The target is the probable transcription termination protein NusA from Thermoprotei, possibly a single domain of it: MSGDDRITLEELRYISVFHSITGVTAYRCIVDEENNRLIFLVSEGEAGKAIGRGGRLIKLLREALGKNIEVVEYSSELEKIVKNLFPGVNIEGISVRERNGVKQVIIKVSEEDKGAAIGKGGKNVKRARLVLNKLFGVDKVVIR

The starting design is an 87-residue minibinder: SINYFPLLKVILFLSAEGPDLSELDHVELDITPEQVQQAQKEVAARRGQPKEQIKEGKKVVKEMRKLDPSIAELLDYIAEQLEKLAQ

Here is the predicted structure of the unmutated complex.
Amino acid sequence: MSGDDRITLEELRYISVFHSITGVTAYRCIVDEENNRLIFLVSEGEAGKAIGRGGRLIKLLREALGKNIEVVEYSSELEKIVKNLFPGVNIEGISVRERNGVKQVIIKVSEEDKGAAIGKGGKNVKRARLVLNKLFGVDKVVIR
Amino acid sequence: SINYFPLLKVILFLSAEGPDLSELDHVELDITPEQVQQAQKEVAARRGQPKEQIKEGKKVVKEMRKLDPSIAELLDYIAEQLEKLAQ
Repeated sequence: MSGDDRITLEELRYISVFHSITGVTAYRCIVDEENNRLIFLVSEGEAGKAIGRGGRLIKLLREALGKNIEVVEYSSELEKIVKNLFPGVNIEGISVRERNGVKQVIIKVSEEDKGAAIGKGGKNVKRARLVLNKLFGVDKVVIR
Repeated sequence: SINYFPLLKVILFLSAEGPDLSELDHVELDITPEQVQQAQKEVAARRGQPKEQIKEGKKVVKEMRKLDPSIAELLDYIAEQLEKLAQ
């Protein structure tokens, strides 16, 4: 499974600050400049530690880094990471299609969960695209 | 291939100690997430030894100049930050 193994000094800096505040070593940090957020991928079971009681550590991170902070539990298994990216969404199916070098992931959800899966302004489906691009080279994510 | 692990530890050490490295945020290194996790653990374990880590960091920068001349600008900046931290 191909992904980007090179790491920028920017990512290293964010990972270092994240560890300093939370005690959790992030696997990756994905920067979403358009939405002014950092998406930290952490080991399974460590999201709660990174968030802290009442979100206290996330608030400290936001103050330290000047960006909104999101934490997602990492998995090398596509189905697991997709479920982690869409908490509270009932995922009915996941399909992967590749055409002309463009890899697309199609996530089927119930009609009542579509709004939550897409998120306000498409923010949640964009998060999924950014994470799946970094980990699996995915170019498009479609909610159906 | 070039072993960037010692340099990675210097970068993580500096990032935790406060110097602003943001001018070089765009620089990429051939480093895996697994190496970052191990380096972070090692740096955190030595948190009480900043003078020793500064001394070792200067040595690493000197050796890295010979191994990878293409990152000389990064190394100059790191050396400068280590000197400021040593004061």

The site comprises a target strand (R6 to T8), the helix that follows it (L9 to H19), and a neighbouring stretch from V24 to R28. The binder meets it with two helices and a short strand flanked by loops. All structures and all effects on binding are computed predictions, not measurements. Each mutant is compared with its parent, the best design up to that point.

The first substitution is A to L at position 44, in the binder's second helix, where alanine only grazes target H19. The mutant comes out behind in the prediction. Leucine rests against H19, but binder L12 loses a backbone hydrogen bond to target S16, so the added bulk may disturb the fit elsewhere.

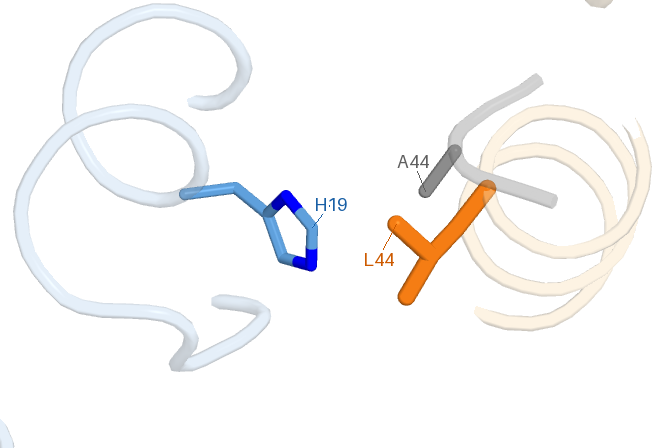
A to L at position 44, with the old side chain in gray, the new one in orange and target H19 in blue. In every panel, a dashed line is a polar contact in that particular model; the text goes by what most predictions agree on, which may be fewer bonds.

I to V at position 31 shortens a loop residue in marginal contact with target D5 and I7. This mutant comes out ahead and becomes the parent. Valine packs against I7 and forms a main-chain hydrogen bond with D5, suggesting that the smaller side chain lets the loop settle closer.

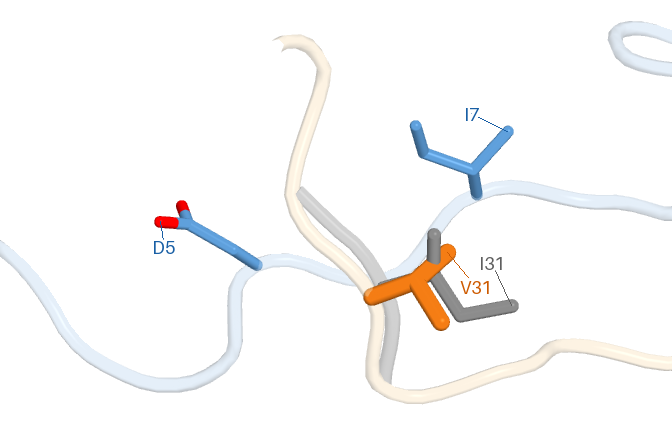
I to V at position 31, with target D5 and I7.

V to Y at position 31 replaces that valine, bonded to target D5 and lying against I7, with an aromatic residue. The prediction puts it far behind. Tyrosine hardly reaches either partner and the hydrogen bond disappears, consistent with a space that suits valine and crowds the larger residues.

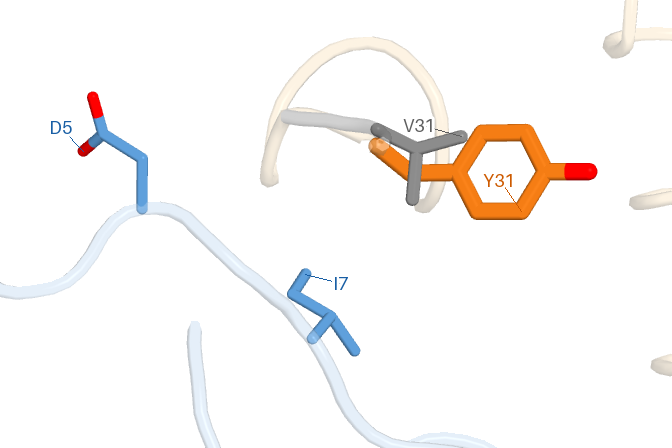
V to Y at position 31, beside target D5 and I7.

L to K at position 29 alters the binder's strand, where leucine pairs its backbone with target I7 and contacts target L9. The mutant comes out far behind, and the binder can no longer be placed reliably on the target. A charge is probably costly among these nonpolar residues.

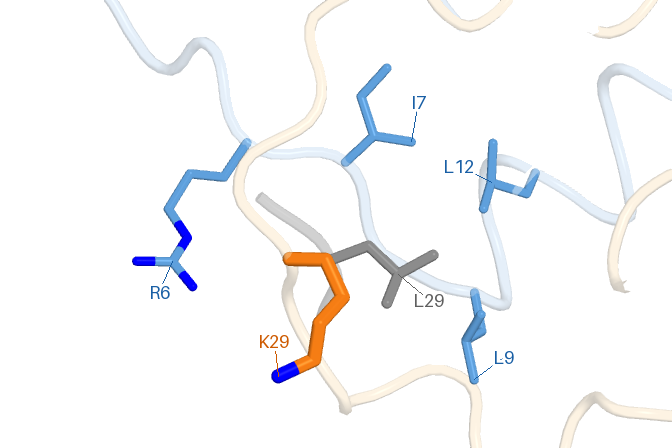
L to K at position 29, with target R6, I7, L9 and L12.

In the second helix, Q to V at position 37 replaces a glutamine lying against target T25 and Y27. It comes out ahead in the prediction and is carried forward with V31. Valine keeps both partners and may suit them as a compact, nonpolar neighbour. Other contacts also shift: some are lost, while binder Q40 gains a hydrogen bond to the backbone of target A26.

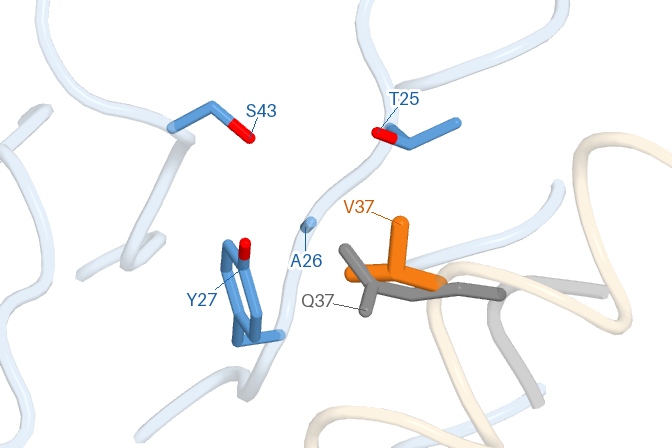
Q to V at position 37, near target T25, A26 and Y27.

D to Y at position 25 removes a loop aspartate that forms a salt bridge with target R13 and a backbone hydrogen bond with the like-charged target E10. The result falls far behind the parent. Tyrosine touches both and hydrogen bonds to R13, but a neutral side chain apparently cannot replace the charge pairing.

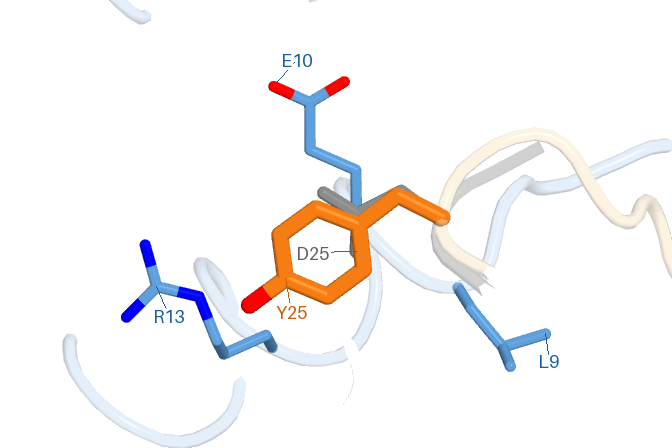
D to Y at position 25, with target L9, E10 and R13.

V to I at position 36 enlarges a second-helix residue that rests on target I7. This mutant comes out behind. Isoleucine additionally reaches target L12 and I15, while binder Q40 loses its hold on target I15 and A26. The extra methyl group may gain its contacts at a neighbour's expense.

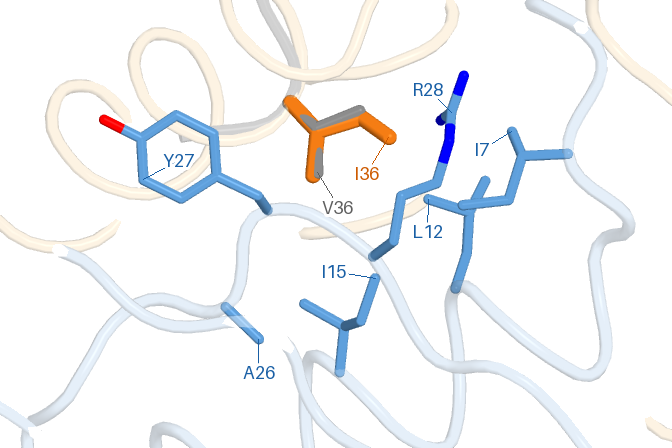
V to I at position 36, among target I7, L12, I15 and A26.

In the first helix, I to R at position 11 puts a charge where isoleucine meets target L9. In the prediction it comes out far behind. Arginine contacts target L9 and L12, but its charged tip is probably a poor match for two leucines.

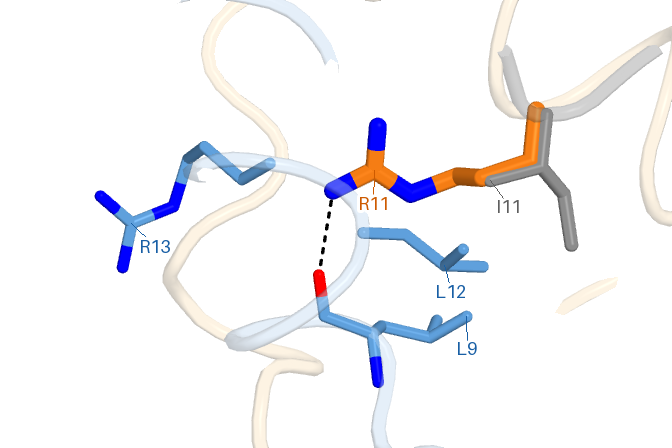
I to R at position 11, with target L9, L12 and R13.

V to F at position 36 exchanges the valine on target I7 for a ring. The mutant ends far behind the parent. Phenylalanine lies on target L12 and I15 instead, and binder V31, V37 and Q40 each lose a contact. Together with the isoleucine result, this suggests a penalty that grows with size.

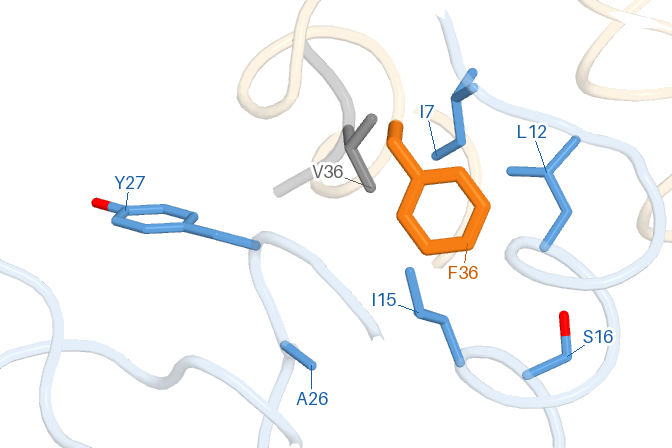
V to F at position 36, among target I7, L12, I15 and Y27.

L to E at position 8 replaces a first-helix leucine that touches target L12. It comes out behind in the prediction. Glutamate finds no lasting partner, and contacts rearrange elsewhere, with binder V31 losing its bond to target D5. The loss of a nonpolar pairing is the likely cause.

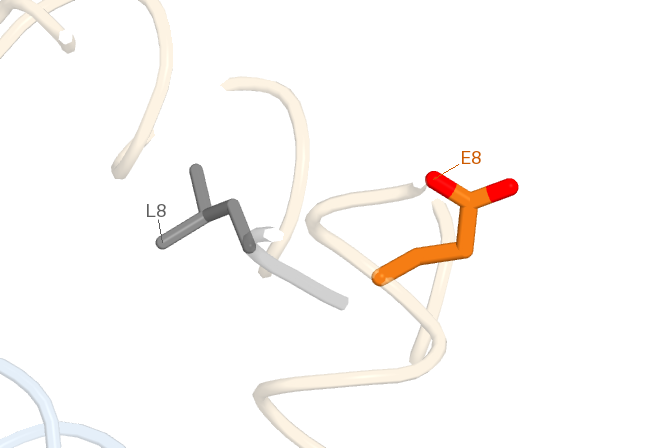
L to E at position 8, with the old binder laid onto the new pose and no target residue near enough to draw.

P to L at position 33 changes a proline, early in the second helix, that sits against target Y27, R28 and Y74. The prediction places this mutant far behind. Leucine retains Y27 and R28 but loses Y74. Proline's compact ring may both fit this surface and restrain the start of the helix.

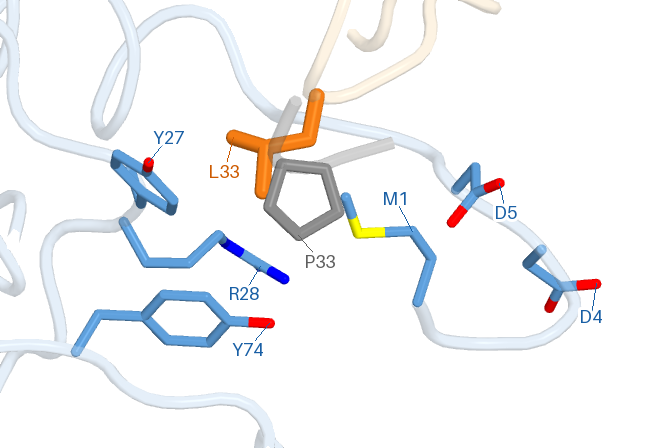
P to L at position 33, with target D5, Y27, R28 and Y74.

On the binder's strand, E to F at position 28 replaces a glutamate that lies across target R6 and T8 and forms a salt bridge with R6. The mutant comes out behind. Phenylalanine still touches both residues, which points to the missing charge pair as the cause.

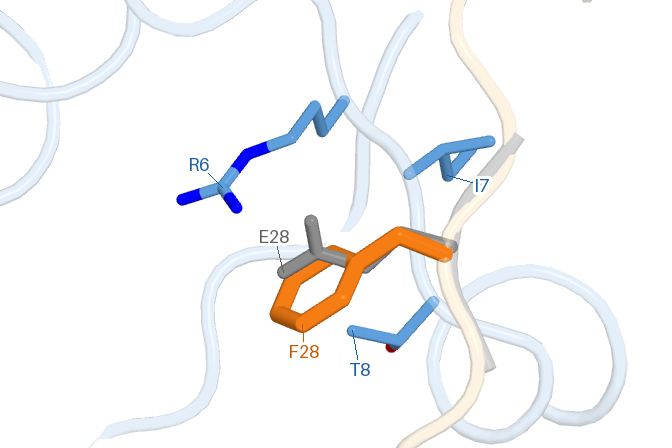
E to F at position 28, alongside target R6, I7 and T8.

L to I at position 12 moves the branch point of a first-helix side chain in contact with target L12. This comes out far behind in the prediction. Isoleucine only brushes target L12 and S16, and binder V37 loses target T25. Branching next to the backbone may fit this helical position poorly.

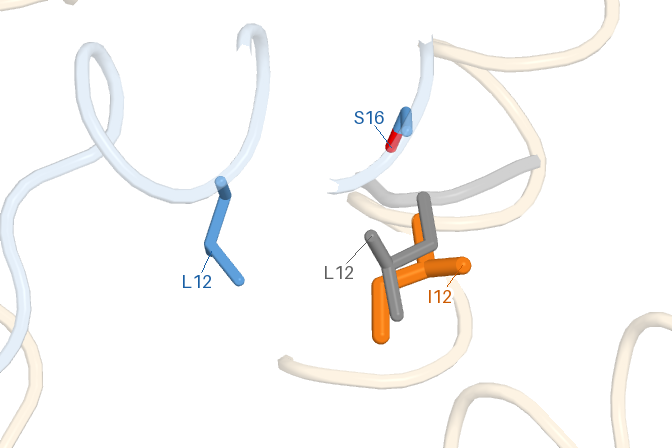
L to I at binder position 12, with target L12 and S16.

Further along that helix, S to L at position 15 replaces a serine that scarcely reaches target R13 and S16. The mutant comes out far ahead, and L15 joins V31 and V37 in the parent. Leucine spreads across target L12, R13 and S16, probably covering surface that serine leaves open. Binder V31 also gains a backbone hydrogen bond to target R28.

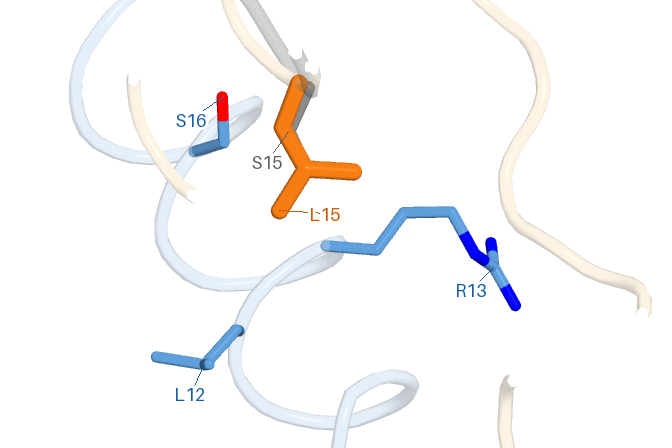
S to L at position 15, with target L12, R13 and S16.

A to Y at position 16 enlarges the adjacent alanine, which is in faint contact with target S16. The prediction leaves it about level with the parent, which is retained. Tyrosine contacts target S16 and H19 and hydrogen bonds to the latter, while binder V31 loses its bond to target R28. The gains and losses may cancel.

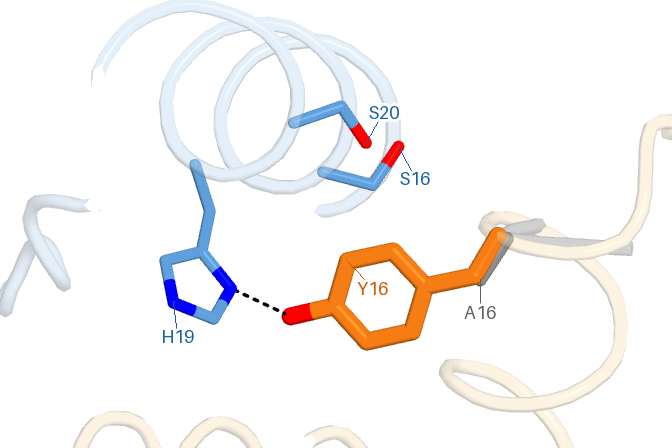
A to Y at position 16, near target S16, H19 and S20.

P to Y at position 33 puts an aromatic residue in place of the proline on target Y27, R28 and Y74. It comes out far behind. Tyrosine reaches target I7 and hydrogen bonds to R28, but leaves Y74, and binder V31 and E34 lose their hydrogen bonds to the target. As with leucine, a larger side chain seems unable to reproduce proline's shape and rigidity.

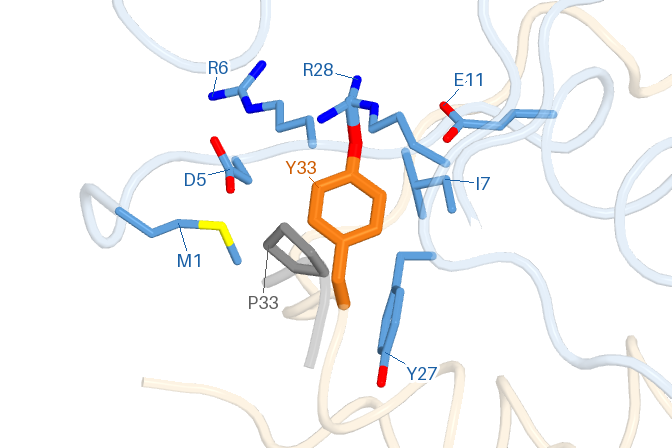
P to Y at position 33, with target D5, I7, Y27 and R28.

L to V at position 12 shortens a leucine that, in this parent, only skims target L12. The mutant falls far behind in the prediction, although valine makes firmer contact with that residue. The local contacts do not explain the result. Valine and isoleucine both branch beside the backbone and favor helices less than leucine does, so the cost may lie in the binder's own structure.

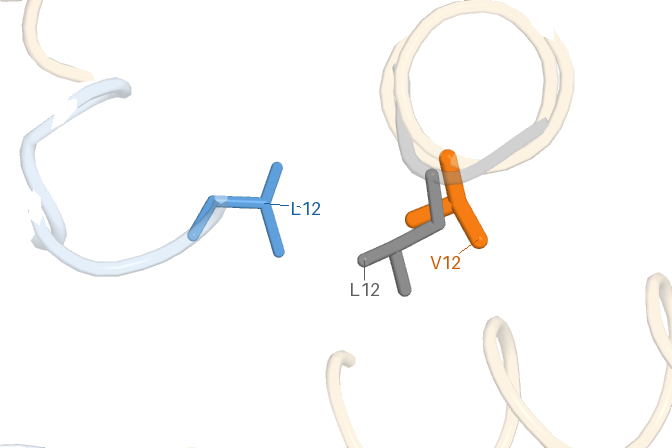
L to V at binder position 12, beside target L12.

L to K at position 29 is made again in the current parent, where leucine pairs its backbone with target I7. Once more the mutant comes out far behind, with no dependable placement on the target. The substitutions adopted in between evidently do not offset a charge at this position.

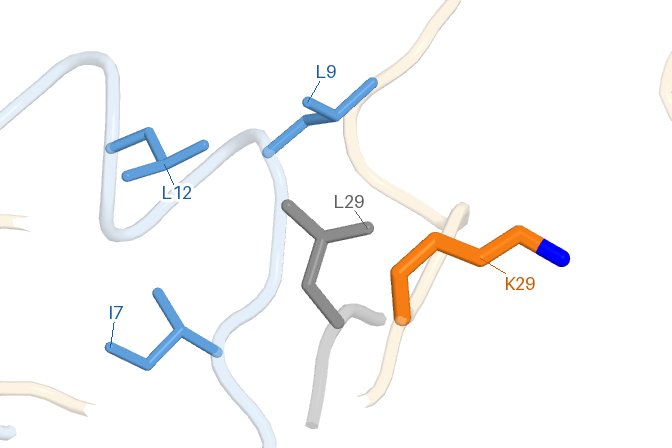
L to K at position 29, with target I7, L9 and L12.

The best design overall combines I to V at position 31, Q to V at position 37 and S to L at position 15. It comes out far ahead of the starting design, and its interface is predicted with confidence. Its sequence is: SINYFPLLKVILFLLAEGPDLSELDHVELDVTPEQVVQAQKEVAARRGQPKEQIKEGKKVVKEMRKLDPSIAELLDYIAEQLEKLAQ

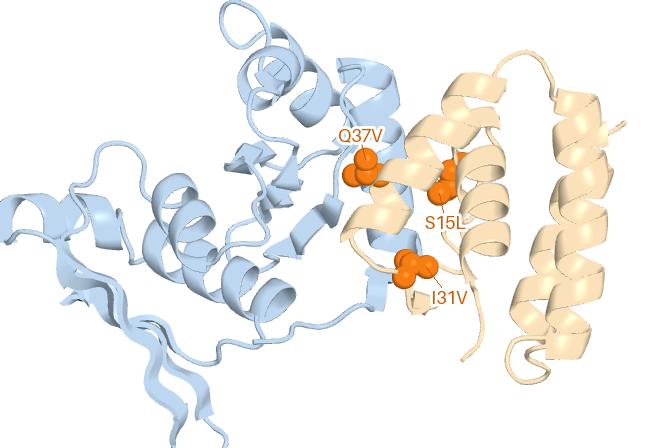
The final complex, with the target in pale blue, the binder in pale orange and the side chains that differ from the start as orange spheres.

Against this target, the predictions favor a nonpolar face on the binder's first helix, with L8, I11, L12 and L15 turned toward the target helix around L9, L12, R13 and S16. In the middle segment they favor backbone pairing through binder V27, L29 and a compact V31, together with acidic residues at positions 25 and 28 opposite target R13 and R6. In the second helix they favor proline at 33 and valines at 36 and 37, set against target I7, T25, Y27, R28 and Y74.

The predictions argue against charges at binder positions 8, 11 and 29, aromatic replacements for the two acids, branching beside the backbone at 12, and extra bulk at 31, 33, 36 and 44. Added contacts alone are a poor guide: a larger side chain improves predicted binding at position 15, where there appears to be room, whereas the other positions that improve do so with a smaller one.